A binder for this DUF4440 domain-containing protein from Betaproteobacteria has to satisfy a surface of mixed chemistry. The site spans helices, strands and loops, with basic side chains (Arg41, Arg94, Lys96), acidic ones (Glu38, Asp60, Asp89) and less polar patches (Tyr46, Ala54, Pro120). Covering the greasy parts can pay, but burying a charge without a partner is costly. The binder here is a nanobody, and every structure and binding change described is computed, with nothing measured at the bench.

The target sequence: MDPTLTQQLSQQEALLHRPEIRNQPGRVSQLLHPAFEETGRSGQRYTREQVLEALRNESDAAEIVADGYAATELAPGVALLTYRSTQRDAQGLRSKHTLRSSIWLLTDGHWQLRYHQGTPAQDIW

The starting nanobody: EVQLVESGGGLVQAGESLRLSCAASGSIDDIDAMGWYRQPPGKQREGVAAIDSGGVTEYAESVKGRFAISKANAKNTVYLQMNSLRPEDTAVYYCKVNVFIRNYWGQGTQVTVSS

Folding the sequences together gives this model.
């Protein structure tokens, strides 16, 4: 675990959780690698453009609550970030306890999210 | 793309039970969570119960022990069993289905509990 890298990448990941960032496609696209893809909790795969479209159409955005961040640089400019999350919707219900993994790539001095995967957690908190 | 059909509401006496159902159809192979919400007269909509794809349930404190959420995956249907109903449970009850980032809401079904 690299504490400095963990702080930097968790802050960038957390930007993608904030409703005020998620509804700004220009800001989100700057954080996403051109080849970004995601596998959701259901096992469904989503392309970069599908994720951007879904965020543009998001209403009633839930508060994403995340902790337990740990980053490891697997190779120069290649980082694995792991953490856990849950969400609380606008009406107060908590749901979607999820273990999450992200691959961030350093491109021209900027980290971009290349891949994200969420897995339903077996143990909840 | 996703259609929700709610049923089971009505008028009942305090202490009685009702069972709500919500059937989802359309592009629904990737449902992450389903839930029940209610809007009491003159108040904001509030969460009642939710169940995720892994079967984990959450309840509002006001309904714990009285209400039970369940689902039938083969029918993409979520249920709310409401026992020991009280006048303060009177509300329009809404179904919500979450698919990835998107939320879909039903039109609501009225539940009225008289003393």
């Amino acid at each position: 675990m690299d504490p400095t890298l963990t702080q930097q990448l968790s802050q960038q990941e957390a930007l993608l959780h904030r409703p005020e960032i998620r509804n700004q496609p220009g800001r989100v696209s700057q954080l996403l690698h051109p080849a970004f893809e995601e596998t959701g909790r259901s096992g469904q795969r989503y392309t970069r453009e599908q994720v951007l479209e879904a965020l543009r159409n998001e209403s009633d955005a839930a508060e994403i609550v995340a902790d337990g961040y740990a980053a490891t640089e697997l190779a120069p400019g290649v980082a694995l970030l792991t953490y856990r999350s849950t969400q609380r919707d606008a009406q107060g219900l908590r749901s979607k306890h999820t273990l999450r993994s992200s691959i961030w790539l350093l491109t021209d001095g900027h980290w971009q999210l290349r891949y994200h995967q969420g897995t339903p957690a077996q143990d909840i908190w | 793309e996703v259609q929700l059909v709610e049923s089971g509401g009505g008028l009942v006496q305090a202490g009685e039970s009702l069972r709500l159902s919500c059937a989802a159809s359309g592009s629904i192979d990737d449902i992450d969570a389903m839930g029940w919400y209610r809007q009491p007269p003159g108040k904001q909509r509030e969460g009642v119960a939710a169940i995720d794809s892994g079967g984990v349930t959450e309840y509002a404190e006001s309904v714990k022990g009285r209400f039970a959420i369940s689902k039938a995956n083969a029918k993409n249907t979520v249920y709310l069993q409401m026992n020991s109903l009280r006048p303060e449970d009177t509300a329009v009850y809404y179904c919500k289905v979450n698919v990835f980032i998107r939320n879909y809401w039903g039109q609501g079904t009225q539940v009225t509990v008289s003393s």

Residues are numbered sequentially along each chain, without an antibody numbering scheme. Each mutant is compared with the baseline, the best design up to that point, and all replacements are in the nanobody.

The first mutant has tyrosine in place of Phe100 and valine in place of Ile101, both in CDR3. Phe100 lies against the target's Glu38, Tyr46, Val51 and Ala54, and Ile101 against its Ala54, Leu55 and Glu58. The pair is predicted to strengthen binding and becomes the baseline. Tyr100 keeps most of the ring's contacts and adds a hydrogen bond to Glu38, while Val101 lets go of Leu55. A hydroxyl beside a carboxylate is a plausible source of the gain, though neither replacement is tested alone.

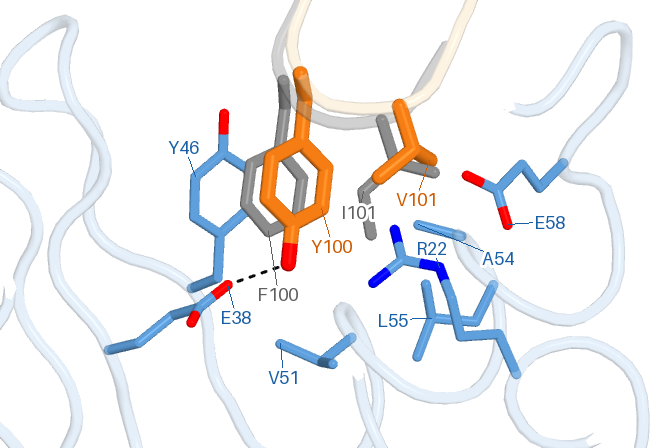
Tyrosine in place of Phe100 and valine in place of Ile101 near the target's Glu38, Tyr46 and Ala54, with old side chains gray, new ones orange and target residues blue. Throughout, dashed lines are the polar contacts of just the one model drawn; the discussion ignores those that don't recur across predictions.

Next come aspartate in place of Glu58 in CDR2, which rests on the target's Arg94, and serine in place of the newly installed Tyr100. This mutant is predicted to bind more weakly. Asp58 stays with Arg94, hydrogen bonding to its backbone, but Ser100 retains only a backbone hydrogen bond to the target's Lys96. Uncovering the target's Glu38, Tyr46 and Ala54 is the likely cost.

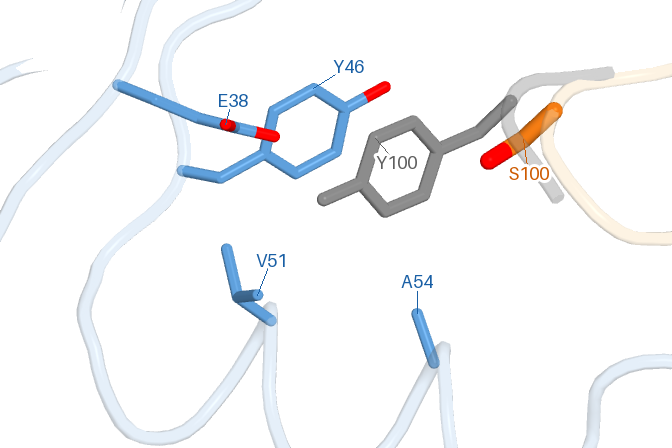
Serine in place of Tyr100, with the target's Glu38, Tyr46, Val51 and Ala54.

Another mutant puts tyrosine in place of both Asp32 and Arg102. Asp32, in CDR1, sits against the target's Lys96, while Arg102, in CDR3, only grazes its Asn57. Predicted binding is much weaker, and no reliable bound structure emerges. Removing an acid beside a lysine may contribute, but there are no new contacts to explain the result.

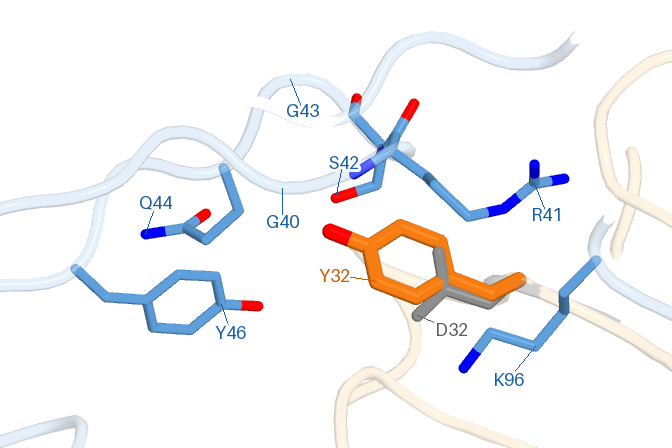
Tyrosine in place of Asp32, overlaid on the baseline pose near the target's Arg41 and Lys96.

Arginine in place of Tyr100 comes with threonine in place of Val101, changing the residues that cover the target's Glu38, Tyr46, Ala54 and Glu58. Predicted binding is about the same, so the baseline stays. Arg100 forms a salt bridge with Glu38 and still lies on Tyr46, and Thr101 hydrogen bonds to the backbone of the target's Ala54 and Ser59. A long side chain that reaches both Glu38 and Tyr46 can apparently stand in for the ring, at least in this pairing.

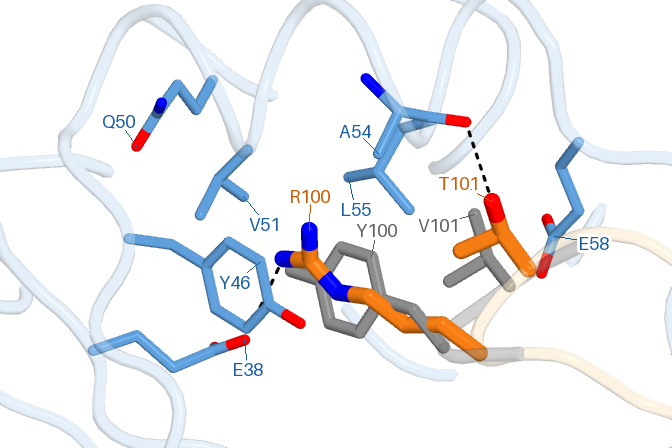
Arginine in place of Tyr100 and threonine in place of Val101, near the target's Glu38, Tyr46 and Ala54.

Threonine in place of Ser53 alters a CDR2 residue that hydrogen bonds to the target's Arg41, and lysine in place of Arg102 alters the one skimming its Asn57. The pair is predicted to leave binding essentially unchanged and is not kept. Thr53 only brushes Arg41 and Pro120, and Lys102 finds no lasting partner, so the original contacts seem to contribute little.

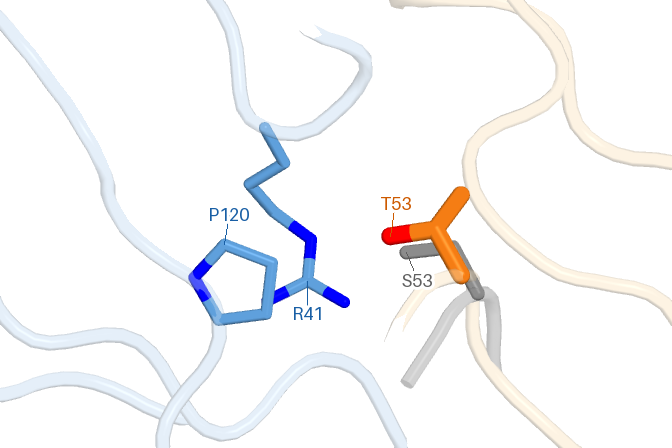
Threonine in place of Ser53, beside the target's Arg41 and Pro120.

Asparagine in place of Asp52, the CDR2 residue salt-bridged to the target's Arg41, is paired with phenylalanine in place of Tyr100, whose hydroxyl meets the target's Glu38. These replacements are predicted to weaken binding sharply, and the nanobody cannot be placed with confidence. Since the starting design docks with Phe100, suspicion falls on the lost charge at 52, although this is an inference.

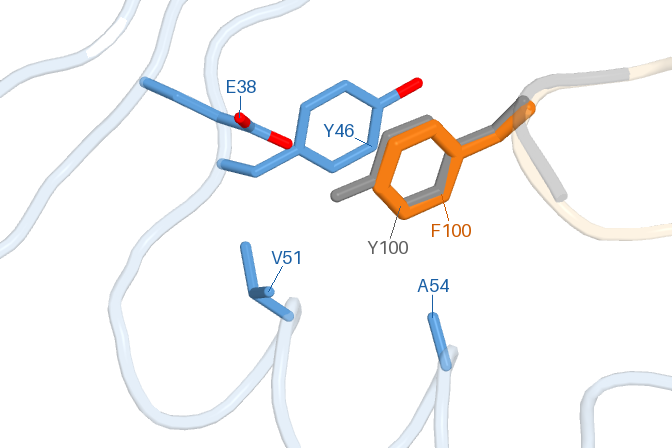
Phenylalanine in place of Tyr100, overlaid on the baseline pose near the target's Glu38 and Tyr46.

The next mutant carries asparagine in place of Asp30 in CDR1 and isoleucine in place of Gly54 in CDR2. In the baseline, Asp30 hardly reaches the target's Ser42, Gln44 and Tyr46, and Gly54 just skims its Arg41. The mutant is predicted to bind more tightly, and both replacements are carried forward. Asn30 settles against Ser42 and Gln44, hydrogen bonding to the latter, while Ile54 covers the target's Pro120 and Gln122. An amide suits neutral polar neighbors, and a branched hydrocarbon suits a proline ring, so either may help.

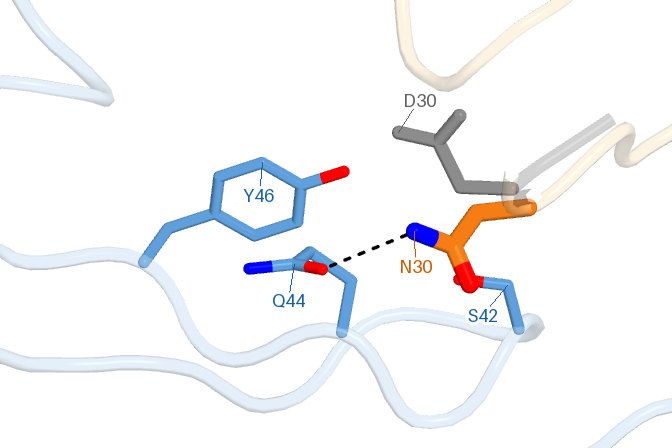
Asparagine in place of Asp30, with the target's Ser42, Gln44 and Tyr46.

Now tyrosine goes in place of both Asp32 and Val101. Here Asp32 forms a salt bridge with the target's Arg41 and touches its Lys96, while Val101 rests on its Ala54 and Glu58. The effect is a predicted weakening of binding. Tyr32 spreads across the target's Gly40, Arg41, Ser42 and Lys96, and Tyr101 reaches Leu55, but the salt bridge is gone, as is the hydrogen bond from the nanobody's Asn30 to Gln44. Extra surface contact apparently fails to repay those losses.

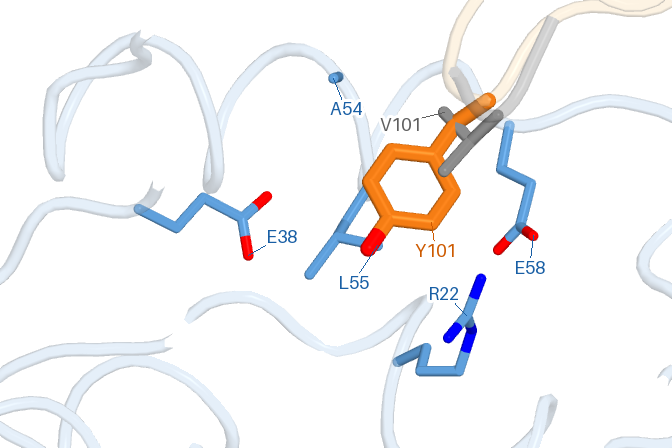
Tyrosine in place of Val101, near the target's Ala54, Leu55 and Glu58.

Within CDR1, one mutant has valine in place of Ile28, which has no stable contact with the target, and valine in place of Ala33, which lightly touches the target's Lys96. This is predicted to strengthen binding, and it becomes the baseline. Val28 remains out of contact, but Val33 presses against that lysine, and neighboring Asp32 now forms salt bridges with both it and Arg41. Val33 may help hold the lysine beside the acid, though an indirect effect of Val28 cannot be excluded.

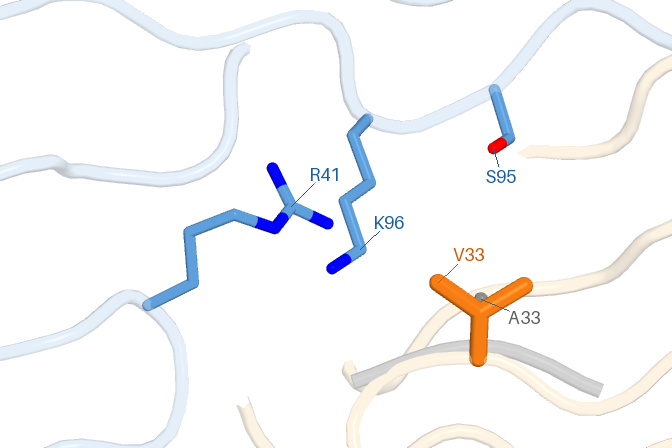
Valine in place of Ala33, with the target's Arg41, Ser95 and Lys96.

Threonine in place of that bridging Asp32 is combined with glutamate in place of Ala50, a CDR2 residue lying on the target's Leu93. The mutant is predicted to bind far more weakly, with no dependable model of the complex. Either replacement could be responsible, since one takes a charge away from basic partners and the other pushes a charge toward a leucine.

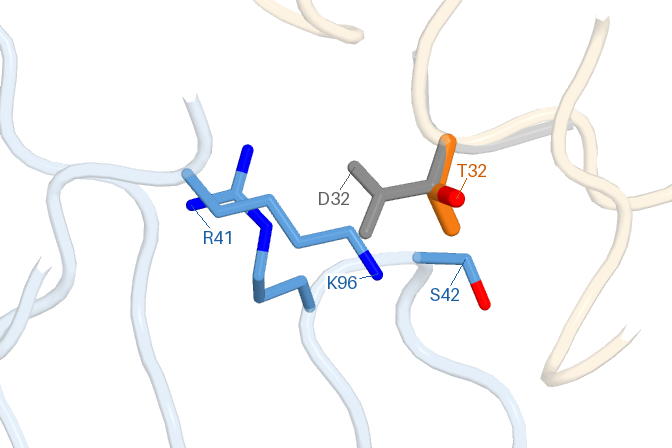
Threonine in place of Asp32, overlaid on the baseline pose by the target's Arg41, Ser42 and Lys96.

In CDR2, aspartate in place of Ile54 changes the residue covering the target's Pro120 and Gln122, and glycine in place of Thr57 changes one at the fringe of its Ile124. Binding is predicted to weaken. Asp54 scarcely meets Pro120, Gly57 makes no lasting contact, and the nanobody's Asp32 loses its salt bridges. This fits a preference for a nonpolar side chain at 54, although glycine could also loosen the loop.

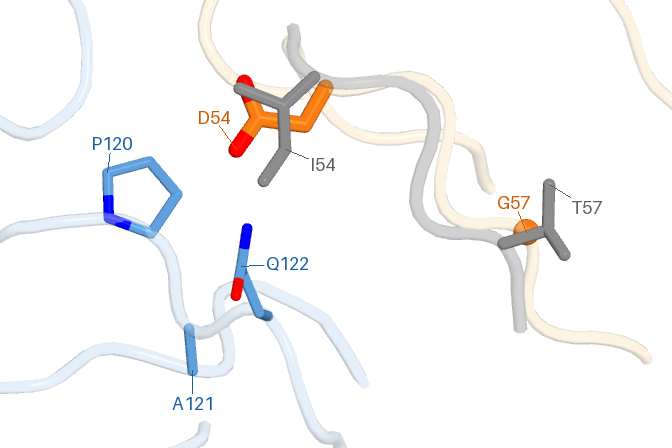
Aspartate in place of Ile54 and glycine in place of Thr57, with the target's Pro120, Ala121 and Gln122.

Alanine in place of Asp32 and lysine in place of Tyr100 change the partners of the target's Arg41 and Lys96 and of its Glu38, Tyr46 and Ala54. The pair is predicted to weaken binding greatly. Both new residues merely brush the target's Lys96. Unlike the earlier arginine, Lys100 forms no salt bridge with Glu38, so a positive charge alone does not seem to secure this spot.

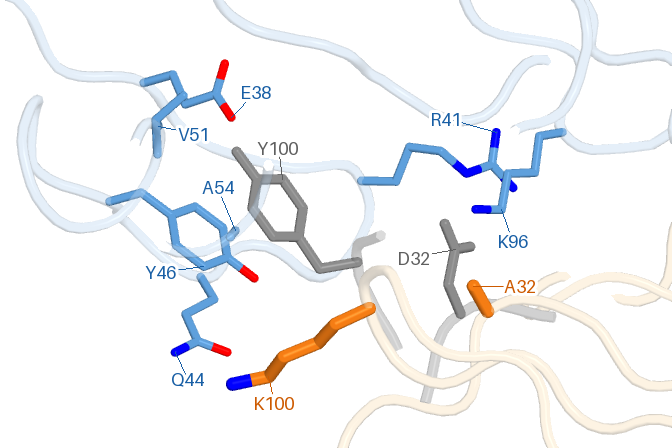
Lysine in place of Tyr100 and alanine in place of Asp32, near the target's Glu38, Arg41, Tyr46 and Lys96.

Tryptophan in place of Tyr59, a CDR2 residue at the edge of the target's Leu93, comes with leucine in place of Val101, which sits on the target's Ala54 and Glu58. Predicted binding holds about level, and the baseline is retained. Trp59 stays peripheral, while Leu101 adds contact with Leu55 and keeps the backbone hydrogen bond to the target's Ser59. Reaching Leu55 seems to bring little by itself.

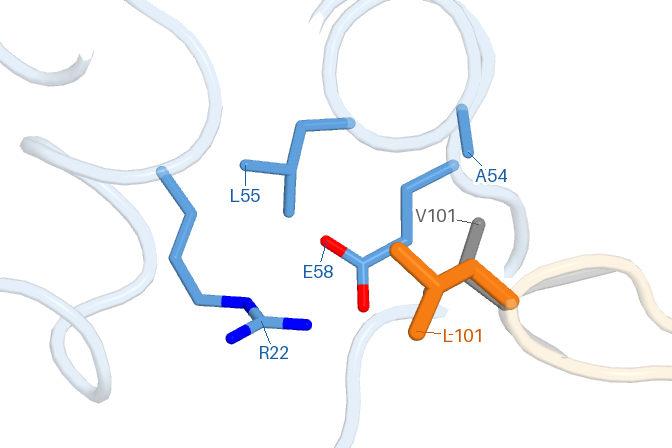
Leucine in place of Val101, near the target's Ala54, Leu55 and Glu58.

Another pairing is glutamate in place of Asp32, between the target's Arg41 and Lys96, and isoleucine in place of Thr57, just touching its Ile124. No real change in binding is predicted, and neither is adopted. Glu32 preserves the salt bridges, while Ile57 finds no stable contact. Charge appears to matter more at 32 than exact length.

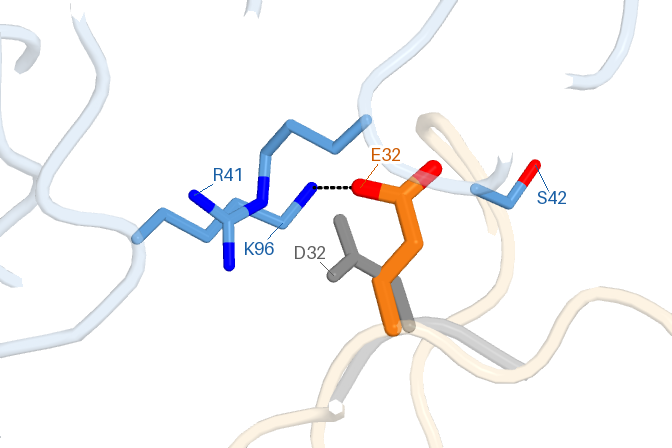
Glutamate in place of Asp32, with the target's Arg41, Ser42 and Lys96.

Threonine in place of Asp32 returns, now with arginine in place of Asp52. Both aspartates form salt bridges with the target's Arg41. This mutant is predicted to bind much more weakly, and its bound orientation is uncertain. A likely reason is that Arg41 loses its acidic partners and faces a like charge instead.

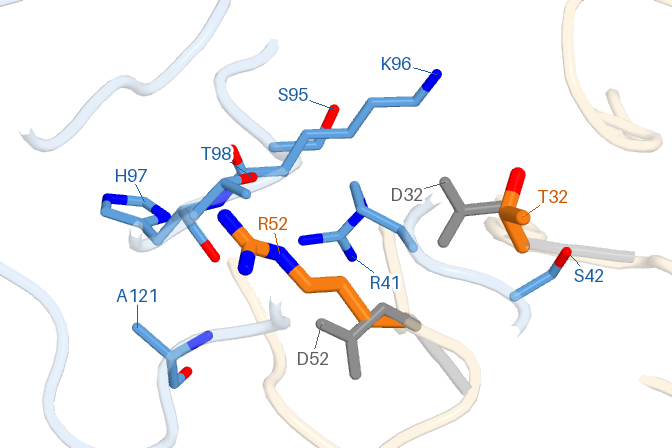
Arginine in place of Asp52 and threonine in place of Asp32, overlaid on the baseline pose near the target's Arg41 and Lys96.

In CDR3, asparagine in place of Tyr100, which covers the target's Glu38, Tyr46 and Ala54, is joined by methionine in place of Asn103, which hydrogen bonds to its Ser59. A large loss of binding is predicted. Asn100 manages only a hydrogen bond to Tyr46, while Met103 lies on the target's Ser59 and Asp60 and keeps a backbone hydrogen bond. As with serine, a short side chain at 100 probably leaves too much uncovered.

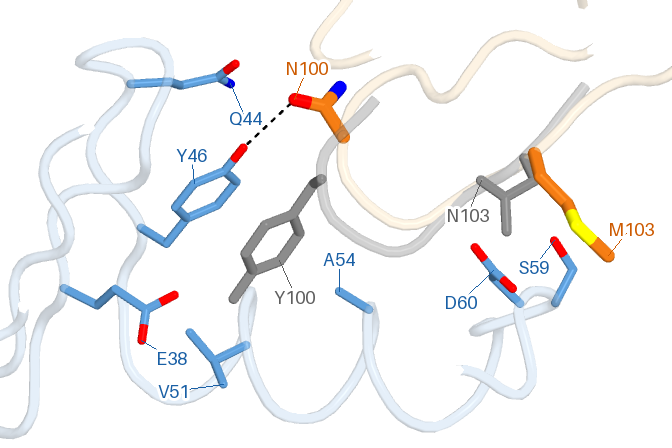
Asparagine in place of Tyr100 and methionine in place of Asn103, near the target's Glu38, Tyr46, Ser59 and Asp60.

Serine in place of Asp32 and glycine in place of Asn98, in CDR3, both alter partners of the target's Lys96, held by a salt bridge and a hydrogen bond respectively. Together they are predicted to weaken binding severely. Ser32 hydrogen bonds to the lysine but no longer engages Arg41, and Gly98 drops out of contact. A lone hydroxyl seems a poor substitute for that polar network.

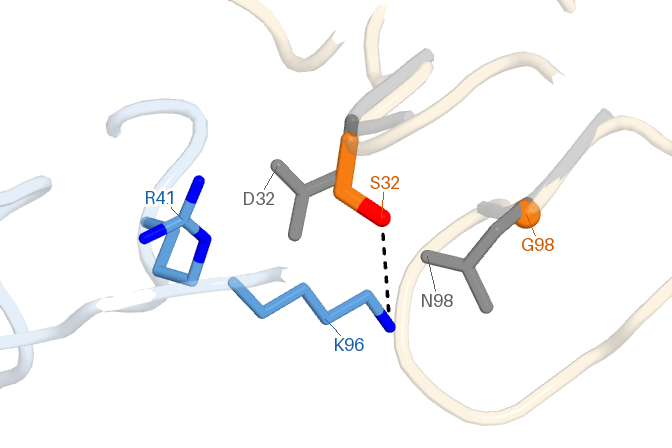
Serine in place of Asp32 and glycine in place of Asn98, with the target's Arg41 and Lys96.

The best design overall carries Val28, Asn30, Val33, Ile54, Tyr100 and Val101. It is predicted to bind far more tightly than the starting nanobody, and its interface is modelled with confidence.

Its sequence: EVQLVESGGGLVQAGESLRLSCAASGSVDNIDVMGWYRQPPGKQREGVAAIDSIGVTEYAESVKGRFAISKANAKNTVYLQMNSLRPEDTAVYYCKVNVYVRNYWGQGTQVTVSS

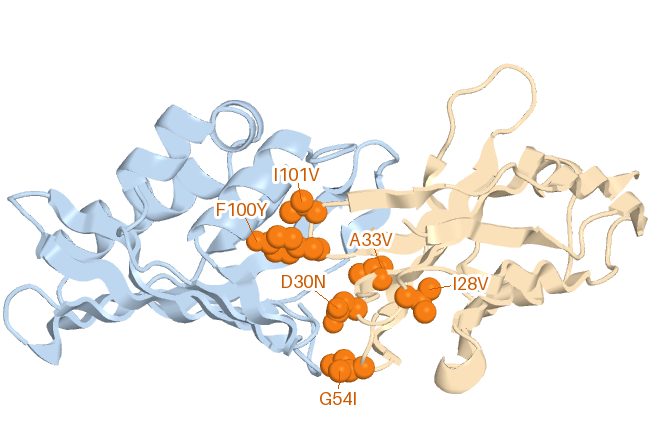
The final complex, with the target pale blue, the nanobody pale orange and the side chains that differ from the start as orange spheres.

The predictions favor a binder that answers the target's Arg41 and Lys96 with acids: aspartate or glutamate at 32 and aspartate at 52, with Val33 and Asn98 flanking the lysine. At 100 they favor a large side chain that lies on the target's Tyr46 and bonds to its Glu38, as tyrosine does and arginine can. Position 101 is more forgiving, and valine is enough. An amide at 30 suits the target's Gln44, and a nonpolar side chain at 54 suits its Pro120. The framework contributes too, though no mutant probes it: the nanobody's Tyr37, Arg45, Gly47 and Trp105 gather around the target's Gln91, and its own Lys96, in CDR3, pairs with the target's Asp89.

The predictions argue against removing either acid, shortening the side chain at 100, or putting a charge at 50 or 54. Because every replacement came with a partner, the firmest warning is the most repeated one: each mutant lacking an acid at 32 is predicted to bind more weakly.